Engineer: The target is an ester cyclase from Actinomycetes: MNANVTTIATAVGMLNDGDVDGYVTTLYAPDAAVHGFPPDFPPTRDGIGAFMRTLRAGVPDVRITAQDIVADGDRVAVRFTVTGTHTGEVFGNPGTGAAIDAEGITIVEFRDGQVVERWNRLDEVALHTQIGAIPAPA

The starting design is a 68-residue minibinder: LAEEFARASPEERREMRREMARIYAKEYGVNEAKLLAALRRMTDDQIVRLLKSKEGYLMPRFIEANVR

This is the structural model for those sequences.
Amino acid sequence: MNANVTTIATAVGMLNDGDVDGYVTTLYAPDAAVHGFPPDFPPTRDGIGAFMRTLRAGVPDVRITAQDIVADGDRVAVRFTVTGTHTGEVFGNPGTGAAIDAEGITIVEFRDGQVVERWNRLDEVALHTQIGAIPAPA
Amino acid sequence: LAEEFARASPEERREMRREMARIYAKEYGVNEAKLLAALRRMTDDQIVRLLKSKEGYLMPRFIEANVR
Repeated sequence: MNANVTTIATAVGMLNDGDVDGYVTTLYAPDAAVHGFPPDFPPTRDGIGAFMRTLRAGVPDVRITAQDIVADGDRVAVRFTVTGTHTGEVFGNPGTGAAIDAEGITIVEFRDGQVVERWNRLDEVALHTQIGAIPAPA
Repeated sequence: LAEEFARASPEERREMRREMARIYAKEYGVNEAKLLAALRRMTDDQIVRLLKSKEGYLMPRFIEANVR
């Protein structure tokens, strides 16, 4: 197995166990550049940490599941799902009790066993609809 | 603009929804009446959050889900 894939699996396990700091420091280089997250969060590993803590505060049972992984050298693509129950405030939206179920794809580039760049695409329409930030389609 | 909407009377808020529809329908190339109908389904708090989103993050996502 590609060592970079093992690192992703380890870090995601930490995240799902509630260890956001362990996830961030295990997976990301200190100078990692991050793309595709909301602009409220800095495009850095600290910004990913803040995003994950914000999400967990309102979705305490949040789980990230890697559905498909494709690795080629220093690049890894992951198709993943984000699931949980929206019971508290997320991005200013009070808890709705709704299920969260949003799919995403991310590409990461590794250097020396850590992510130095990430291009993320979460189904943000699904997420923001599910938490009540925007209305569901009529 | 979010602060202006938050302070506005209910009548002013209805007018602001119409103005938002006119402006954003032109900007995003979508049907104005359809956008207005979608904005009218939003609560006042949803409109405030839509207008407060940094760098217009939520508007294109709202339009994609509800107007396109």

Where do they meet?

Analyst: The site spans the target's helical E124, V125 and H128, its loops around P39 and N93, and its tail from G132 onward. The binder engages it mainly through helices 4 and 5 and nearby loops. All structures and binding effects here are computed predictions, not experimental measurements.

Engineer: What does the first trial, Q46I in binder helix 4, do?

Analyst: It is predicted to bind more weakly. Q46 hydrogen-bonds to the backbone of target G132, which an isoleucine side chain cannot do. The variant has no reliable pose, so that explanation is an inference.

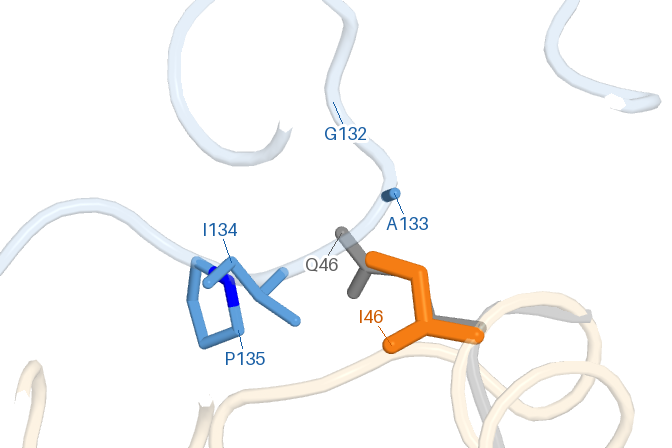
Q46I is overlaid on the earlier pose, with the old side chain gray, the new one orange and target G132 through P135 blue. Dashes in these pictures mark polar contacts in a single prediction; the text follows the consensus of the predictions, so the two can differ.

Engineer: And R49H/K54V, in helix 4 and the following loop?

Analyst: Predicted binding is weaker. R49 hydrogen-bonds to target N93, while K54 rests against target P39 and D40. The shorter replacements may not reach, but the variant's placement is uncertain and neither swap is isolated.

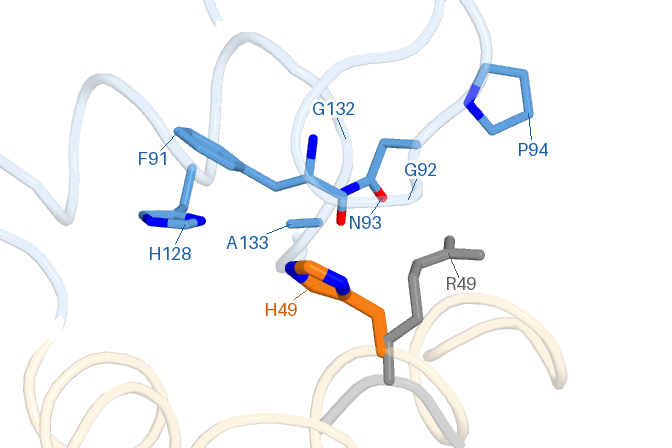
R49H is shown with target residues including G92, N93 and P94.

Engineer: What about R41M in helix 3?

Analyst: That swap is predicted to diminish binding. R41 only grazes target A136 and A138, and the variant cannot be placed with confidence. Arginine's polar tip may matter, though these contacts explain little.

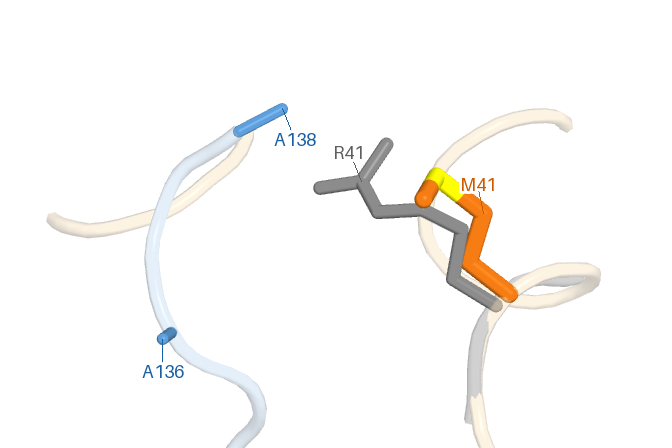
R41M appears beside target A136 and A138.

Engineer: How does P60K in helix 5 fare?

Analyst: It is predicted to bind more tightly and becomes the current lead. Neither residue keeps a steady hold on the target. Elsewhere, binder R49 gains a hydrogen bond to the target's G92 backbone, and binder L58 gains packing against target A133 and I134. Proline lacks the backbone hydrogen that helices use for bonding, so replacing it may let the helix seat better.

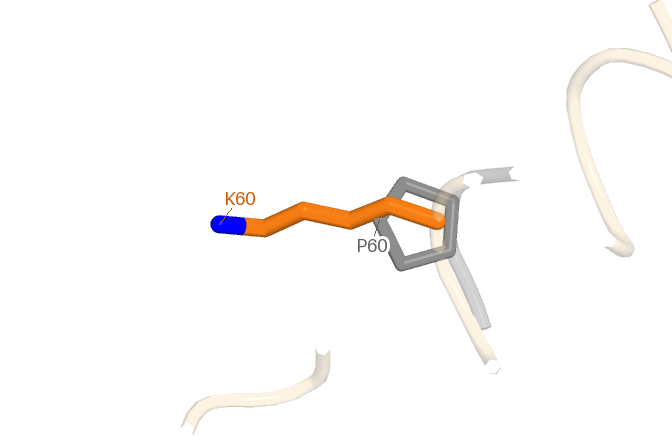
P60K is shown with no target residue near enough to draw.

Engineer: With K60 carried forward, what does E55L/N66V do?

Analyst: Predicted binding is far weaker, with no dependable pose. In the current lead, loop residue E55 lies against target P39, and N66 in helix 5 touches target P135 and hydrogen-bonds to its backbone. Both swaps remove polar groups, and either could be responsible.

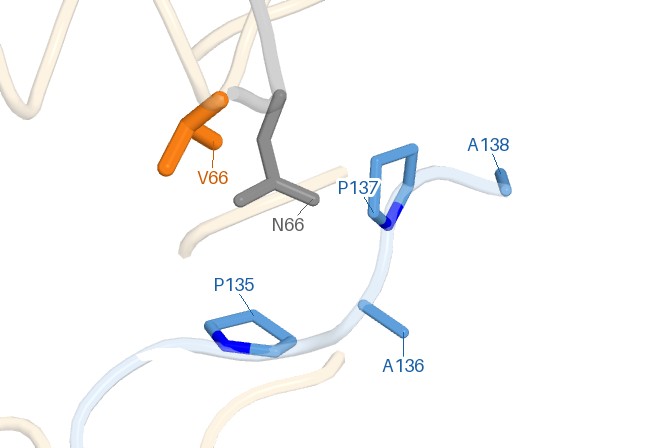
N66V is overlaid on the earlier pose beside target P135 through A138.

Engineer: And R41K/Y57K?

Analyst: This pair is predicted to bind far worse. In the current lead, R41 hydrogen-bonds to the backbone of target A136. Y57, in helix 5, nestles among target P38, P39, E124 and H128, hydrogen-bonding to the latter two. Lysine cannot mimic that ring and hydroxyl, a plausible cause, but the variant's pose is unresolved and R41K may contribute.

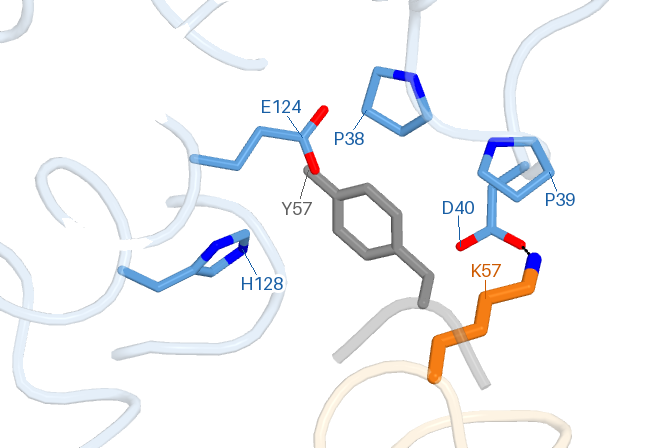
Y57K is shown among target P38, P39, D40, E124 and H128.

Engineer: What happens with L58M/N66L, both in helix 5?

Analyst: They are predicted to diminish binding sharply. L58 fits against target H128, A133 and I134, where flexible methionine may sit less snugly. Leucine at 66 cannot make asparagine's hydrogen bond to target P135. No trustworthy pose emerges to suggest which matters more.

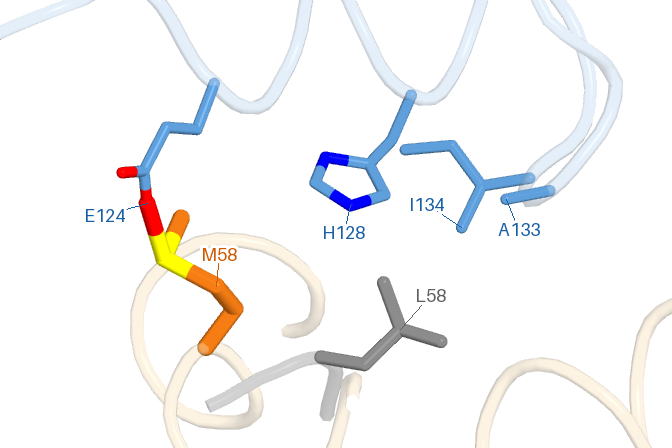
L58M appears with target E124, H128, A133 and I134.

Engineer: How about N31D, in a binder loop?

Analyst: Predicted binding is essentially unchanged, so the current lead keeps N31. Neither side chain makes lasting contact with the target, which probably explains why the added charge is tolerated.

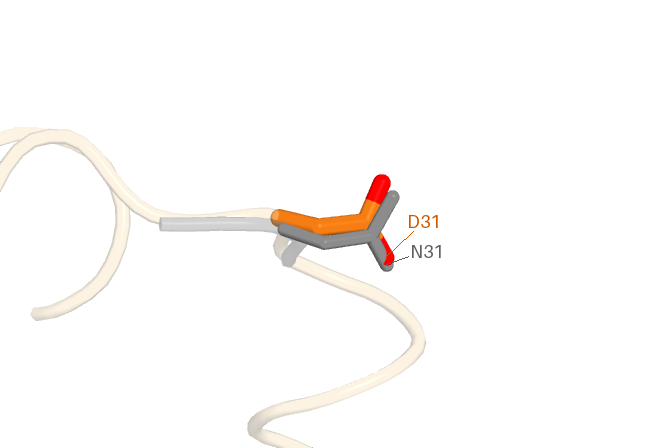
N31D is shown without any target residue in drawing range.

Engineer: What does Q46F/K54N give?

Analyst: It is predicted to bind much more weakly, and its pose is uncertain. Phenylalanine cannot supply the hydrogen bond to target G132, and asparagine offers less reach toward target P39 and D40. This echoes earlier trials at both positions without separating their effects.

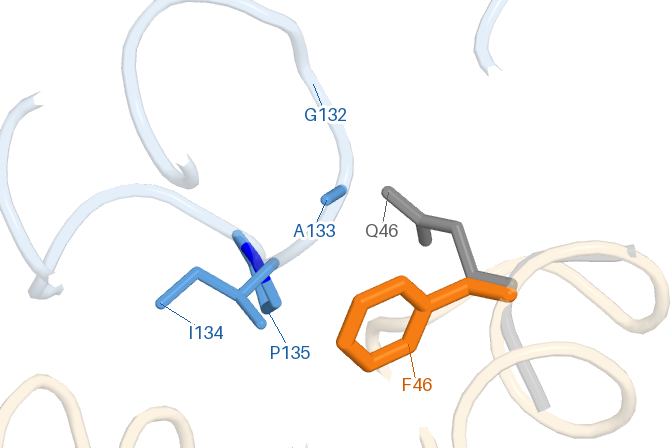
Q46F is overlaid on the earlier pose near target G132 through P135.

Engineer: And E55S alone?

Analyst: The design is predicted to bind worse. Serine loses the contact with target P39, and neighbouring binder K54 loses its own contact there too. Serine may be too small, or lack the charge, to hold this loop in position.

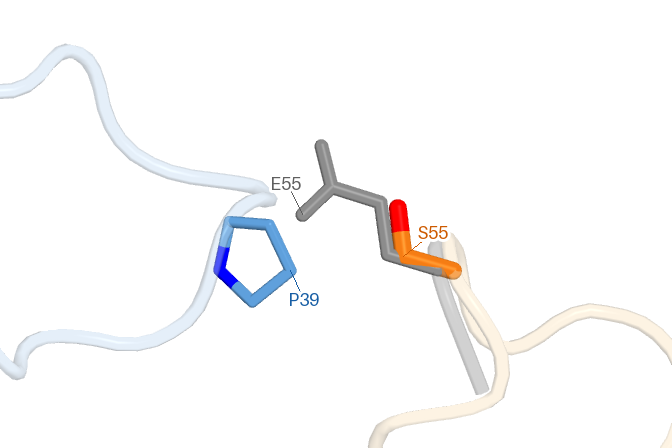
E55S is shown beside target P39.

Engineer: What about N66G?

Analyst: Predicted binding is weaker. Glycine gives up both the packing and the backbone hydrogen bond at target P135, and it may also loosen the helix. As a lone swap, it shows that this position matters in its own right.

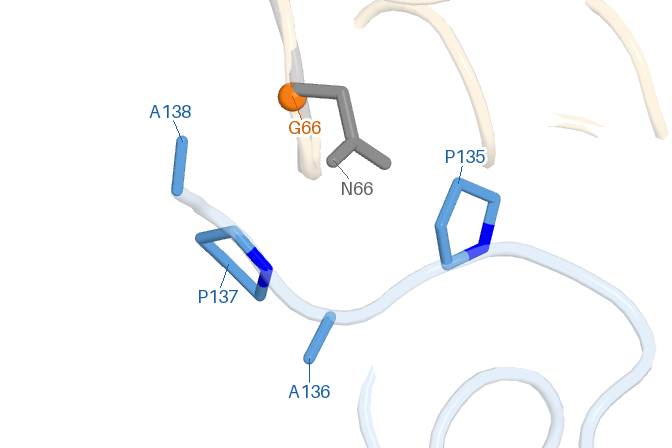
N66G appears with target P135 through A138.

Engineer: How does E55D compare with the current lead?

Analyst: It is predicted to bind about equally well, and E55 stays. Aspartate preserves the contact with target P39 despite being shorter. Set beside serine, this suggests that an acidic group suits the loop.

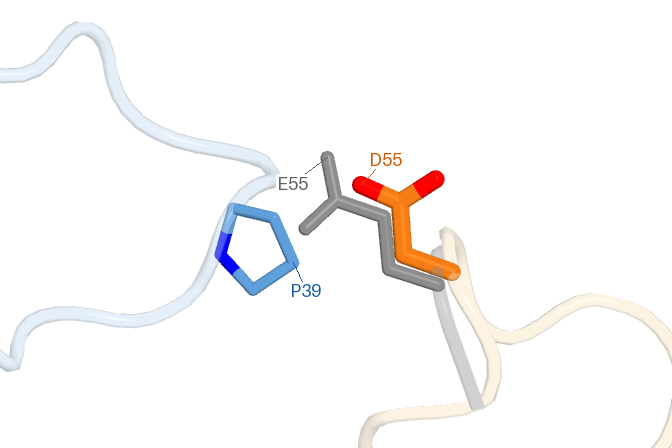
E55D is shown next to target P39.

Engineer: And N66M?

Analyst: This swap is predicted to diminish binding. Methionine still touches target P135 but loses the hydrogen bond, while binder K54 comes away from target P39. Nonpolar contact alone apparently cannot replace asparagine's amide.

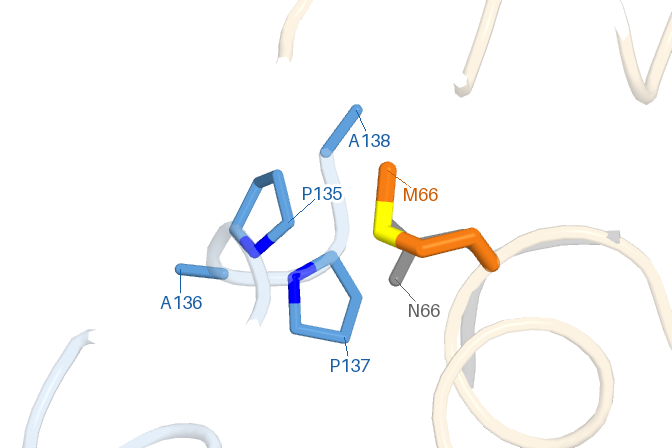
N66M is shown alongside target P135 through A138.

Engineer: What comes of R41I/N66F?

Analyst: Predicted binding is far weaker, and no convincing pose remains. R41 and N66 hydrogen-bond to the target backbone at A136 and P135, respectively. Neither new side chain can do so, and together they may release the target's tail.

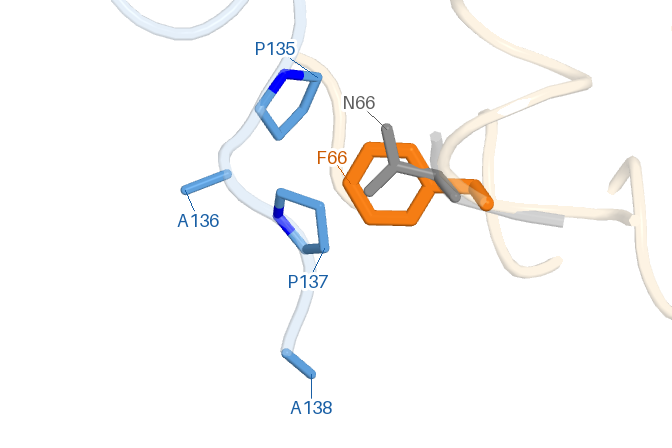
N66F appears near target P135 through A138.

Engineer: What about R61I/F62H in helix 5?

Analyst: The pair is predicted to boost binding and joins K60 in the current lead. Isoleucine gives up arginine's salt bridge to target E124, yet keeps the packing against E124 and V125 and adds target H128. Histidine retains phenylalanine's contact with target P135 but not I134. Binder A65 now meets target V125, while binder N66 stops packing against P135 but keeps its hydrogen bond. A closer nonpolar fit on the target helix may outweigh the losses, though neither swap can take sole credit.

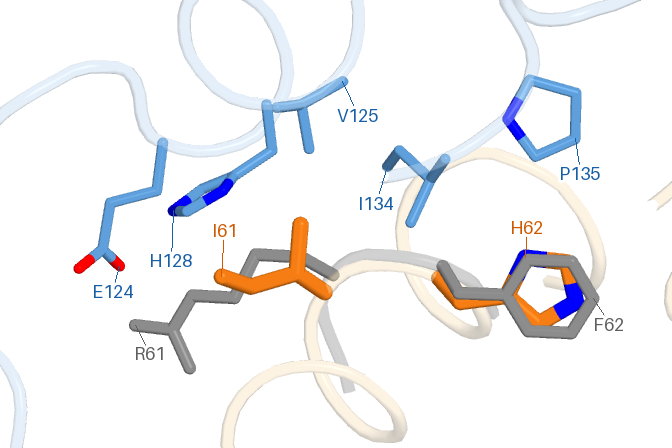
R61I/F62H is shown with target E124, V125, H128, I134 and P135.

Engineer: From there, what does I61M/N66H do?

Analyst: It is predicted to bind far worse. Methionine touches the same target residues as isoleucine, and histidine keeps the hydrogen bond to target P135 while adding packing. Binder Y57 loses its hydrogen bond to target H128, perhaps through a subtle shift, but the contacts hardly explain so large a drop.

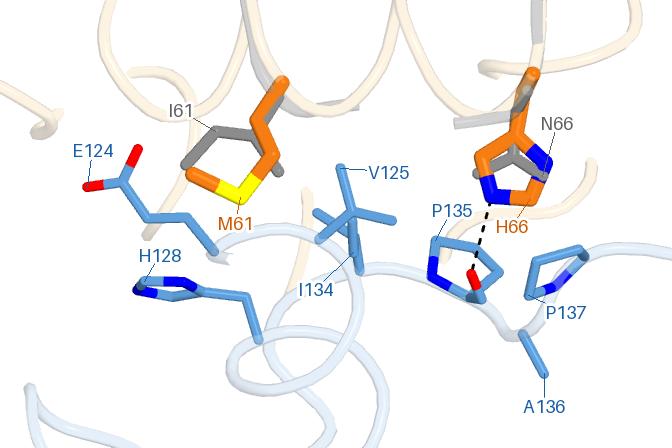
I61M/N66H appears with target residues including E124, V125, H128 and P135.

Engineer: And D45A/H62L, in helices 4 and 5?

Analyst: Predicted binding is stronger, making this the current lead. Leucine touches target I134 as well as P135, and binder I61 also gains contact with I134. Position 45 has no stable target contact before or after. Leucine plausibly suits this nonpolar patch, but alanine could help by stabilising its helix.

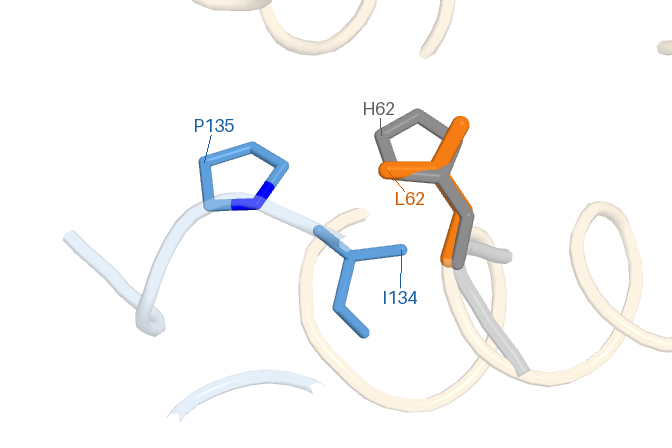
H62L is shown beside target I134 and P135.

Engineer: Which design comes out best overall?

Analyst: The one carrying D45A/P60K/R61I/F62L, predicted to bind far more tightly than the start, with a confidently modelled interface: LAEEFARASPEERREMRREMARIYAKEYGVNEAKLLAALRRMTDAQIVRLLKSKEGYLMKILIEANVR

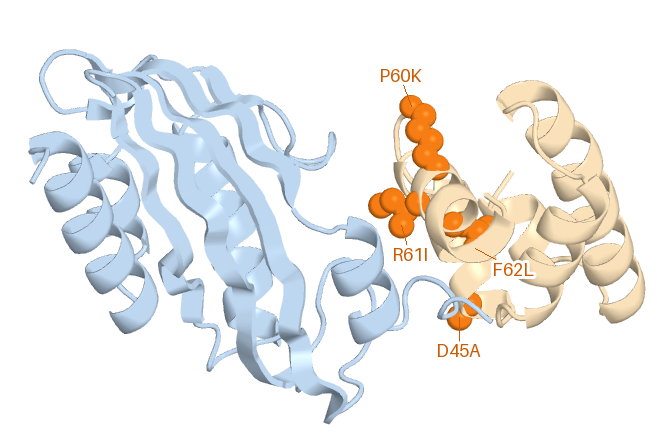
The whole final complex shows the target in pale blue, the binder in pale orange and side chains that differ from the start as orange spheres.

Engineer: So what does this target want from a binder?

Analyst: The predictions favor a nonpolar centre ringed by hydrogen bonds. Binder L58, I61, L62 and A65 together cover target V125, H128, I134 and P135. Binder Y57 spans the target's P39 loop and its helix, with an aromatic ring for packing and hydrogen bonds to E124 and H128. The salt bridge from position 61 appears dispensable.

Around that centre, they favor side chains that donate hydrogen bonds to the target's loop backbone: binder R41 to A136, Q46 to G132, R49 to G92 and N66 to P135. Beside target P39, they favor keeping binder K54 and an acidic residue at 55.

They argue against proline at 60, serine at 55 and nonpolar replacements at 41 or 46. Every variant that replaces N66, alone or in a pair, is predicted to bind worse.